The chemical problem at this site on the hydrogenase maturation protease was how to cover a patch of leucines, alanines and other nonpolar side chains that had glutamates and an arginine mixed in among them. A binder had to bury the greasy parts while accommodating the charges. All structures and binding effects here were predicted by evaluating computer-built complexes, and none was measured.

Target sequence: MNKSGLTQHDGKALLIGIGNEWRGDDGVGILAARMIREAMIESLTVIEQSGDGAQLMEAWQGAGKVIIIDAMQSGAAPGAFRLMNAGQSPLPANILKGSSHTFGLVEAIELSRALGTLPRELFVYGIEGKQFEIGSALSAEAVKAAETLVAEFQKNV

Starting binder, a 74-residue minibinder: MSKEEKLSELFEEMVEALGKSPIFLLYDFFEEGELKELKDPDDPKYKEILEKHKDVKAEDFERYLKKFKKIFKE

The predicted pose of the binder on its target:
């Protein structure tokens, strides 16, 4: 991953898959990012991250448009997904699987907003997970949701 | 020290100094509809919001935001 100031952001959106592959559906953001990268969409730069706030803030520094894919645990049906526009309003508290760290995605977004460093456009696709136990596999519902999202990016870019 | 390490350490210091996560303060800025306009720690609006959080010193909050901004010099 390039350090801030060396990354070209003009004309390309930065897509960040967030998750932990060892905790079931918490790996769905990583899966989606890998699938999107394999789709070879020229308008996207794709990276994978754990959800650590410091890493996120450095990764999106200077970016004009950022797209986050992360697991969600909101009480919705497994495999449901939700698009949130964090560039225009704060995210609802406690529905995204943040990192296990005190400094995660929500903190990074809101701190960046207060500092004036938040990308102009920041979208979060939350995918509702079914199972999050250590060592569990991705659920069929999460995989299908990721596939649907990838097809959407292929059509619209 | 890397920028990531500086940010992480500074965030931990801020939480310790404030006695709580800054996210609750930042949400109050949002509730006032002014969050995206509060780019400068010296902005008087920070003082108004911080008075709602009597357990937080305004100068501590402002000092940490300035330190964060220095790490992101642009």

The binder met the target mainly through helices 1, 2 and 4. A script picked the substitutions, and each variant was compared with the parent, meaning the best design up to that point.

The first variant combined E4K and F72E. Binder Glu4, in helix 1, lay against target Ala54 and Gln55 and made a backbone hydrogen bond with Glu58, whose negative charge was close to its own. Binder Phe72, in helix 4, covered target Met57, Gln61, Leu115 and Thr117. The predicted outcome was a loss of affinity, with no reliable bound structure. Putting a carboxylate on that largely nonpolar patch was a plausible cause, though the substitutions could not be separated.

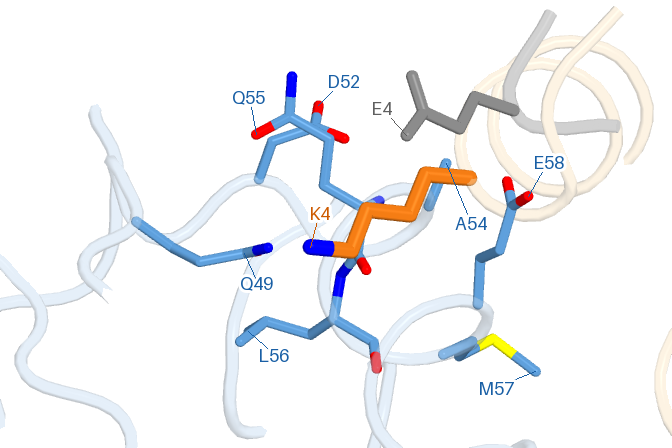
E4K overlaid on the parent's pose near target Ala54, Gln55 and Glu58, with the old side chain gray, the new one orange and target residues blue. The close-ups each come from a single predicted structure, whose polar contacts are dashed; a bond that most other predictions lack is treated as absent in the text.

S8L changed a helix 1 serine that only grazed target Ala54 and Phe103. With it in place, the binder was predicted to underperform the parent. Leu8 did reach Ala54, Phe103 and Leu111, but the pose shifted. Binder Lys3 left target Glu58 and Gln61 for Leu115, while binder Glu4 traded Gln55 for Met57 and Leu115. The extra bulk seemed to have been fitted in at the expense of polar contacts.

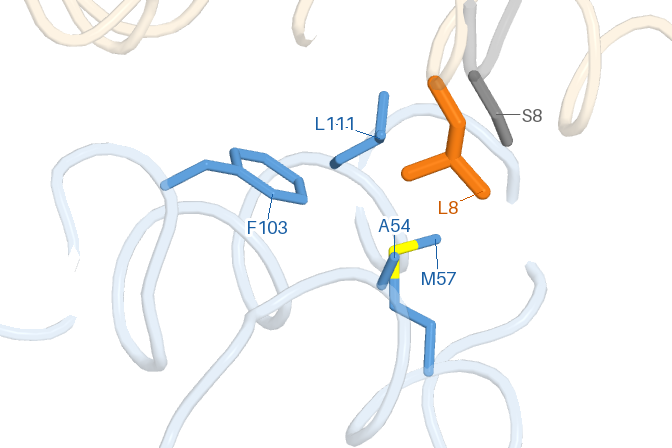
S8L beside target Ala54, Phe103 and Leu111, with the parent overlaid on the new pose.

L7F enlarged the neighboring leucine, which rested on target Ala54. This variant was expected to bind worse, and its placement on the target was uncertain. A rigid aromatic ring may have been too large for the space.

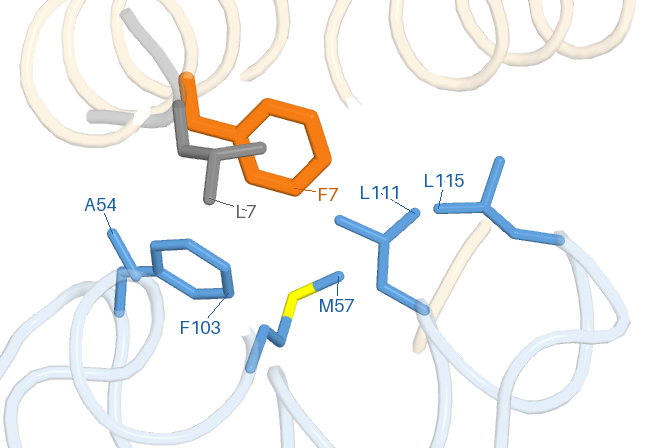
L7F near target Ala54, Met57 and Leu115.

K3G came together with L35V. Binder Lys3 leaned on target Glu58 and hydrogen-bonded to Gln61, while Leu35, in a binder loop, touched target Arg113. The pair made for a much worse binder in the prediction, with no dependable pose. Glycine removed the hydrogen-bonding side chain and tends to loosen helices, and valine has less reach than leucine, so either could have contributed.

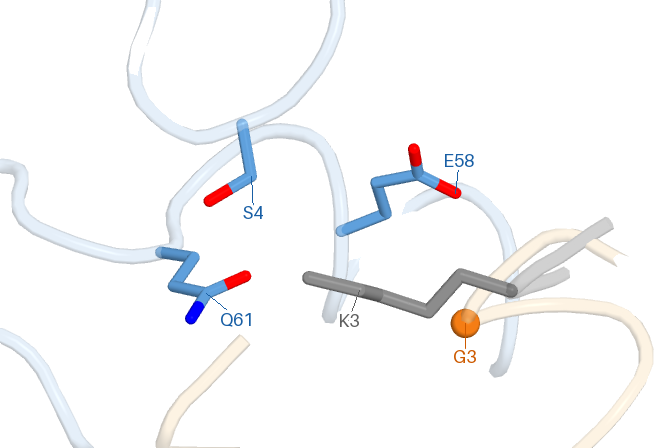
K3G near target Glu58 and Gln61, overlaid on the parent's pose.

Y27M replaced a helix 2 tyrosine that nestled among target Pro90, Ala93, Val106 and Glu110 and hydrogen-bonded to the backbone of Leu91. The computed result was a large loss of affinity, and the complex could not be modelled with confidence. Methionine is hydrophobic too, but it lacks both the flat ring and the hydroxyl, so greasiness alone was apparently not enough.

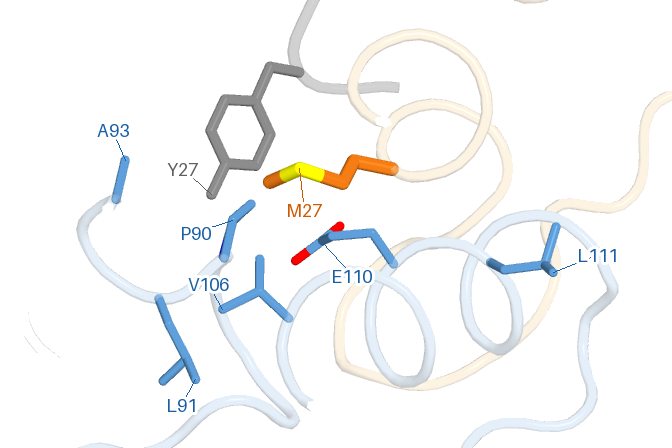
Y27M among target Pro90, Leu91, Val106 and Glu110, overlaid on the parent's pose.

E4K and Y27K put lysines in place of the glutamate near target Glu58 and the tyrosine bonded to target Leu91. In the model, this binder fell far short of the parent and had no trustworthy pose. Losing the tyrosine had been enough to do that before, and a charge among nonpolar neighbors probably did not help.

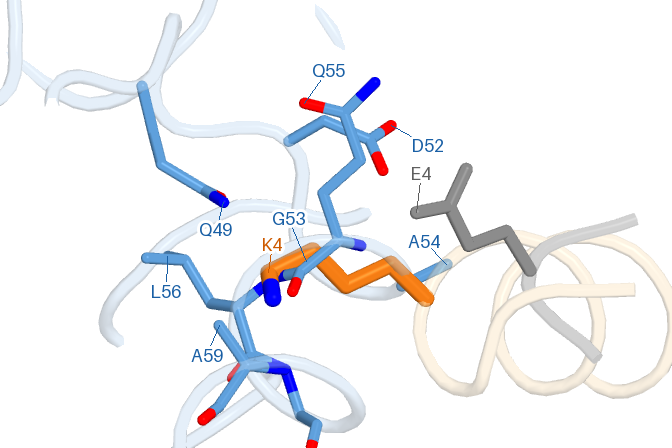
E4K near target Asp52, Ala54 and Gln55, overlaid on the parent's pose.

E4K was also paired with F11L. Besides the glutamate beside target Ala54 and Gln55, this replaced a helix 1 ring that lay on target Thr102, Phe103 and Glu107. The variant was predicted to bind much worse, again without a reliable placement. Leucine may have covered Phe103 less well. Lys4 looked sensible near acidic target residues, but it was never tested alone.

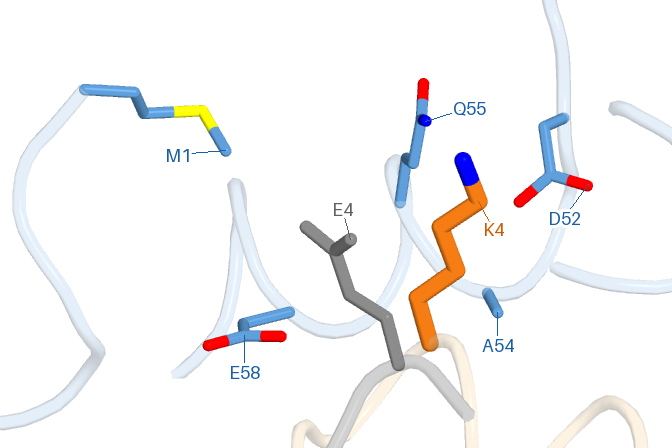
E4K near target Asp52, Gln55 and Glu58, overlaid on the parent's pose.

F11L with F72L exchanged the rings over target Phe103 and Met57 for leucines. That made for a far weaker predicted binder, whose pose was unresolved. Both positions stayed hydrophobic, which suggested that size or flatness mattered at one or both.

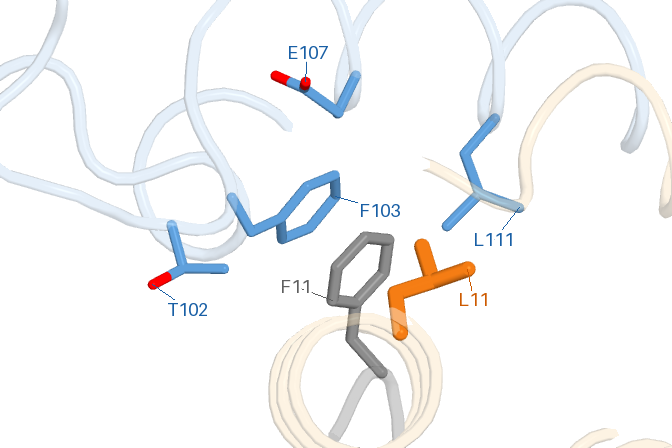
F11L near target Thr102, Phe103 and Glu107.

F11I and Y27Q removed the ring on target Phe103 and the tyrosine beside target Pro90. The prediction was a steep drop in affinity, with no convincing complex. Isoleucine is compact and branched, and glutamine can hydrogen-bond but offers little nonpolar surface, so neither was likely to stand in for a ring.

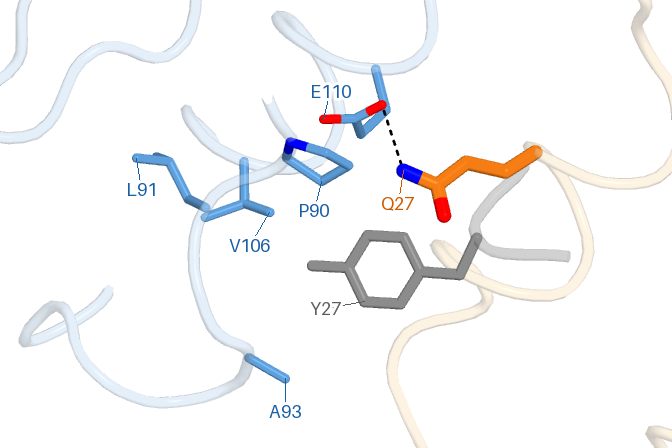
Y27Q near target Pro90, Leu91, Val106 and Glu110.

F11Y was combined with E62I. The first added a hydroxyl to the ring lying on target Thr102, Phe103 and Glu107, and the second changed a helix 4 residue with no steady target contact. With these in place, the binder was predicted to outbind the parent, and both were carried forward. Tyr11 kept Phe103 and Glu107 but not Thr102, Ile62 stayed out of the interface, and binder Lys69 gained a hydrogen bond to the backbone of target Leu115. Tyrosine preserved the aromatic face and isoleucine might have steadied helix 4, but neither could be credited individually.

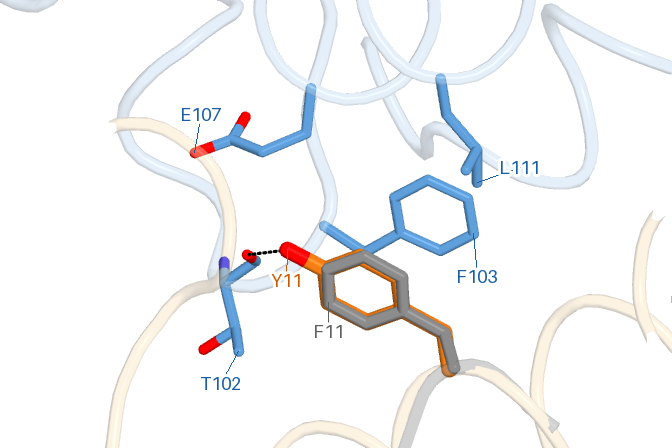
F11Y beside target Thr102, Phe103 and Glu107.

E4S and F72W were tried on this new parent. There, binder Glu4 touched target Ala54, hydrogen-bonded with Gln55 and Glu58, and sat near the like charges of Asp52 and Glu58, while Phe72 still spanned target Met57, Gln61, Leu115 and Thr117. The variant was computed to bind about as well, so the parent stayed. Ser4 hydrogen-bonded to Glu58 without the repulsion, but Trp72 missed Leu115 and binder Leu7 came off Ala54. A benefit and a cost may have cancelled.

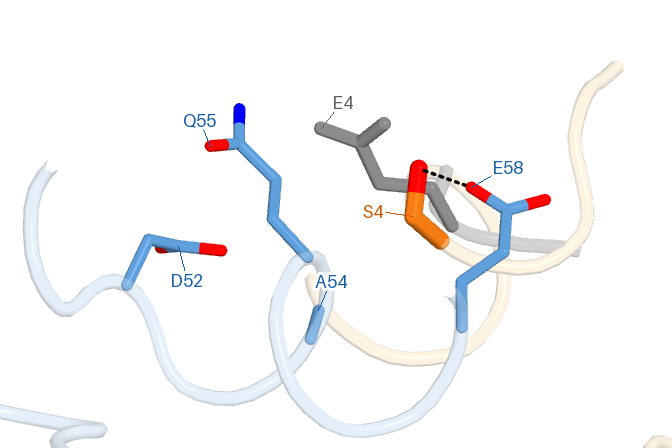
E4S near target Asp52, Ala54, Gln55 and Glu58.

E37N and K69V changed a binder loop glutamate that brushed target Ala114 and the helix 4 lysine bonded to the backbone of target Leu115. They made for a much poorer binder by prediction. Asn37 only skimmed Ala114 and Gly116, and Val69 touched Leu115 without a hydrogen bond. Losing that bond may have mattered, as might valine's poor helix propensity, but the loop substitution could not be ruled out.

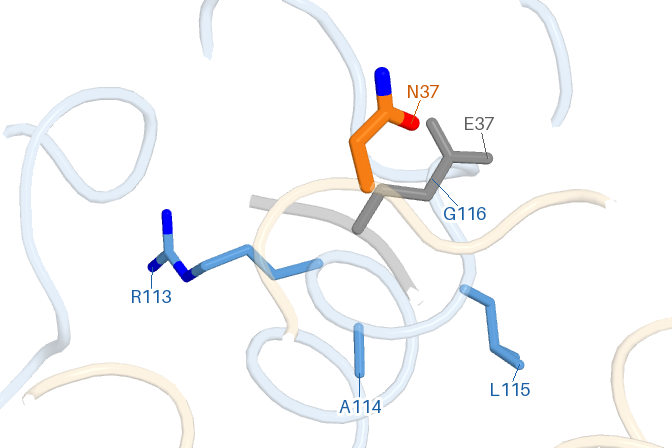
E37N near target Arg113, Ala114 and Gly116.

Y27Q was then paired with F72W. In this parent, Tyr27 hydrogen-bonded to the backbones of target Leu91 and Ala93, and Phe72 covered its usual patch from Met57 to Thr117. The expected outcome was a loss of affinity. Gln27 hardly reached Leu91, Trp72 kept only Met57 and Gln61, and binder Lys3 and Glu4 lost their hydrogen bonds to target Gln61 and Glu58. New contacts from binder Tyr46 and Leu65 to target Ala114 apparently did not compensate.

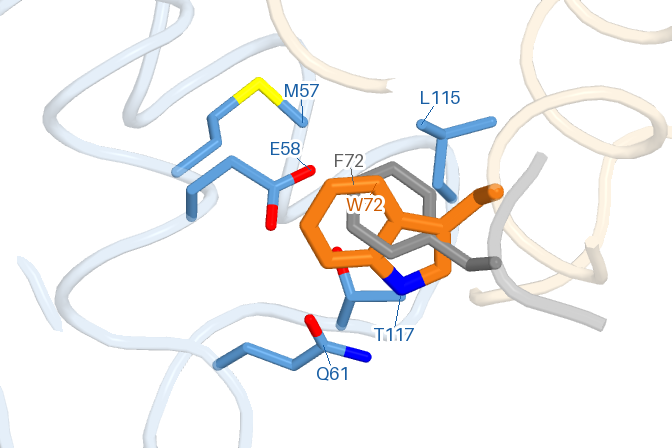
F72W near target Met57, Gln61, Leu115 and Thr117.

E4S was also tested alone, removing the carboxylate near target Asp52 and Glu58. This binder was modelled as outbinding the parent and took its place. Ser4 sat against Ala54, Gln55 and Glu58 and hydrogen-bonded to Glu58, and binder Lys3 gained a backbone hydrogen bond with that same glutamate. A small, neutral donor probably suited this acidic corner better than another acid did. The result also suggested that F72W had offset the benefit earlier.

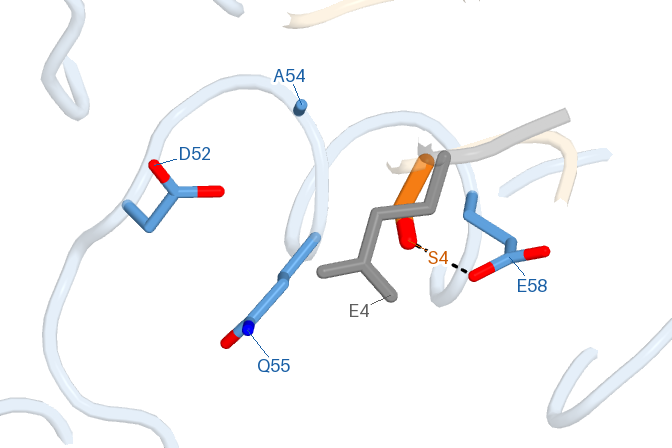
E4S beside target Asp52, Ala54, Gln55 and Glu58.

E74K reversed the charge of the binder's C-terminal residue, which had no lasting contact with the target. The variant was predicted to bind about equally well and was not kept. Lys74 made no steady contact either, so its charge was probably too remote to matter.

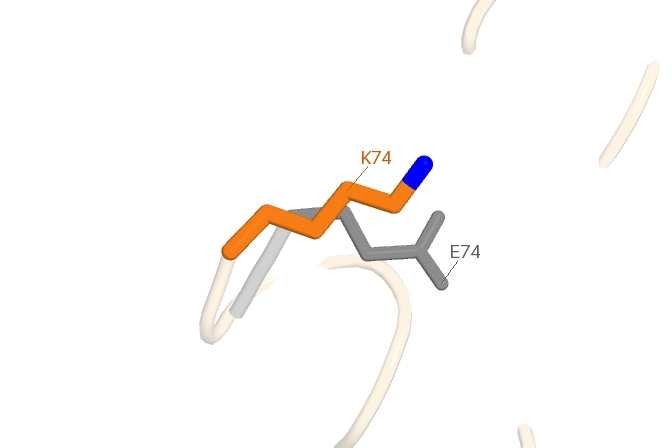
E74K, with no target residue close enough to be drawn.

Y27S shrank the tyrosine that now lay against target Pro90, Ala93 and Glu110 and bonded to the Leu91 backbone. It made for a weaker binder in the calculation. Ser27 touched only Glu110. Serine still had a hydroxyl, but presumably could not deliver it to the target loop without the ring's length.

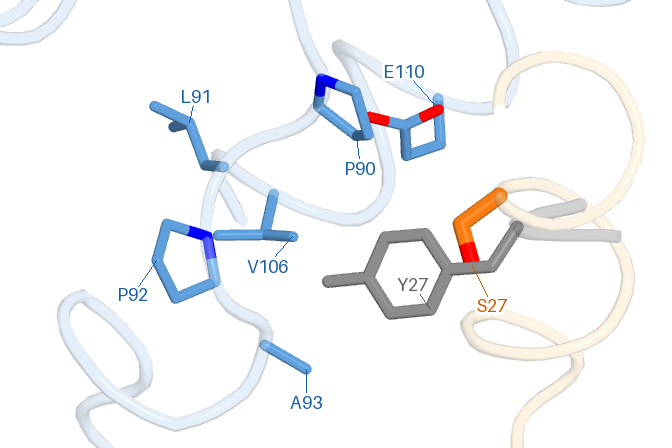
Y27S near target Pro90, Leu91, Ala93 and Glu110.

L50F and L65I changed a helix 3 leucine with no steady target contact and a helix 4 leucine that just grazed target Leu111 and Leu115. The predicted outcome was a large gain of affinity, making this the new parent. Phe50 stayed out of the interface, Ile65 settled onto Leu115, and binder Tyr27 regained target Val106. The binder's loop also changed partners: Glu34 formed a backbone-to-backbone hydrogen bond with target Arg113 and touched Leu115, while Glu37 left Gly116 and Leu38 lost its backbone bond to Ala114. Repacking within the binder may have seated it better, though the contacts did not reveal which substitution was responsible.

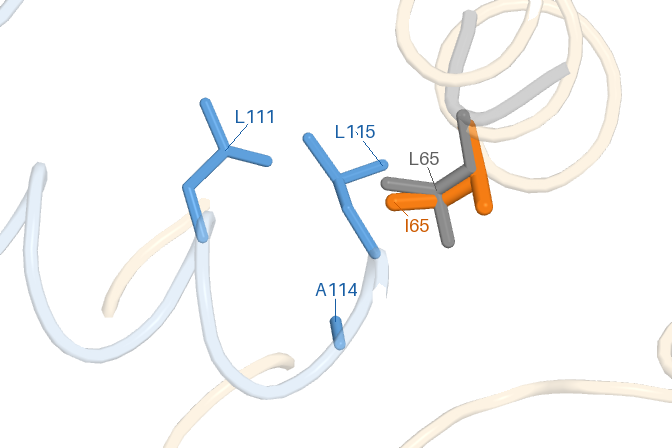
L65I near target Leu111, Ala114 and Leu115.

F68H replaced a helix 4 ring that rested on target Leu111 and Leu115. With histidine there, the binder was predicted to underperform the parent. His68 touched the same leucines, so the contacts alone did not explain the loss. Most likely the smaller, polar ring was more costly to bury against them.

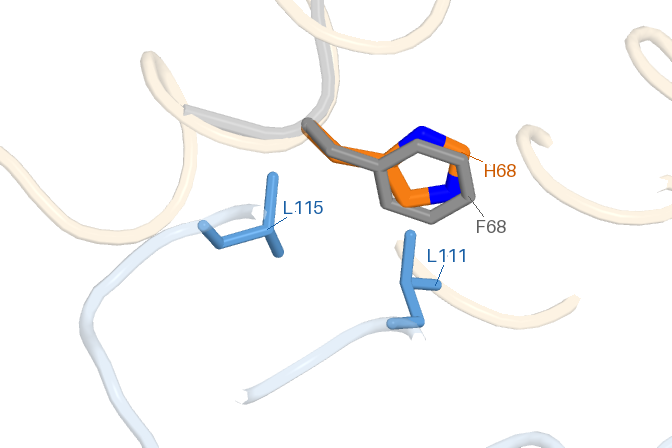
F68H against target Leu111 and Leu115.

The best design overall was therefore the one carrying E4S, F11Y, L50F, E62I and L65I. It had a confidently modelled interface and was predicted to bind far better than the starting binder.

Final sequence: MSKSEKLSELYEEMVEALGKSPIFLLYDFFEEGELKELKDPDDPKYKEIFEKHKDVKAEDFIRYIKKFKKIFKE

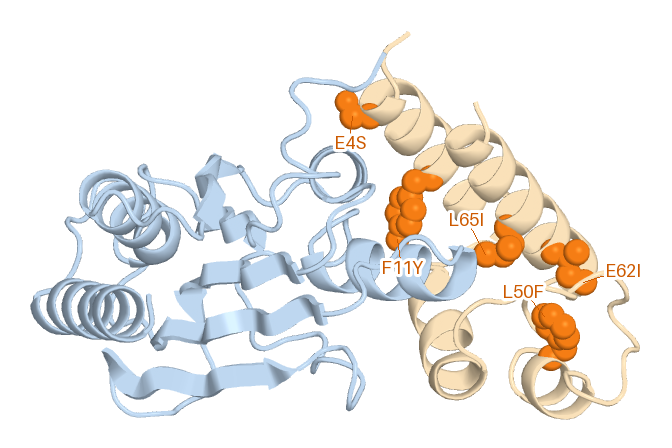
The final complex, with the target pale blue, the binder pale orange and the side chains that differ from the start as orange spheres.

Taken together, the predictions favored an interface built on aromatic side chains. The clearest case was binder Tyr27, with its ring among target Pro90, Ala93, Val106 and Glu110 and its hydrogen bonds to the loop backbone. They also favored phenylalanine at binder position 68 over target Leu111 and Leu115 and, on evidence from paired substitutions, a ring at 11 against Phe103 and phenylalanine at 72 over Met57 and Leu115. Binder Ile23, Leu26 and Phe30 supplied further packing but were never varied.

Around the target's acidic Asp52 and Glu58, the predictions preferred a small, neutral hydrogen-bond donor at binder position 4. The best design also retained Lys3 and Lys69 and had isoleucine at 65 beside target Leu115. Its substitutions at 50 and 62 lay outside the interface, and their separate value remained unknown. What the predictions argued against was extra bulk at binder positions 7 and 8, an acid facing the target's acids, polar side chains on its leucines, and trading the interface rings for smaller or more flexible groups.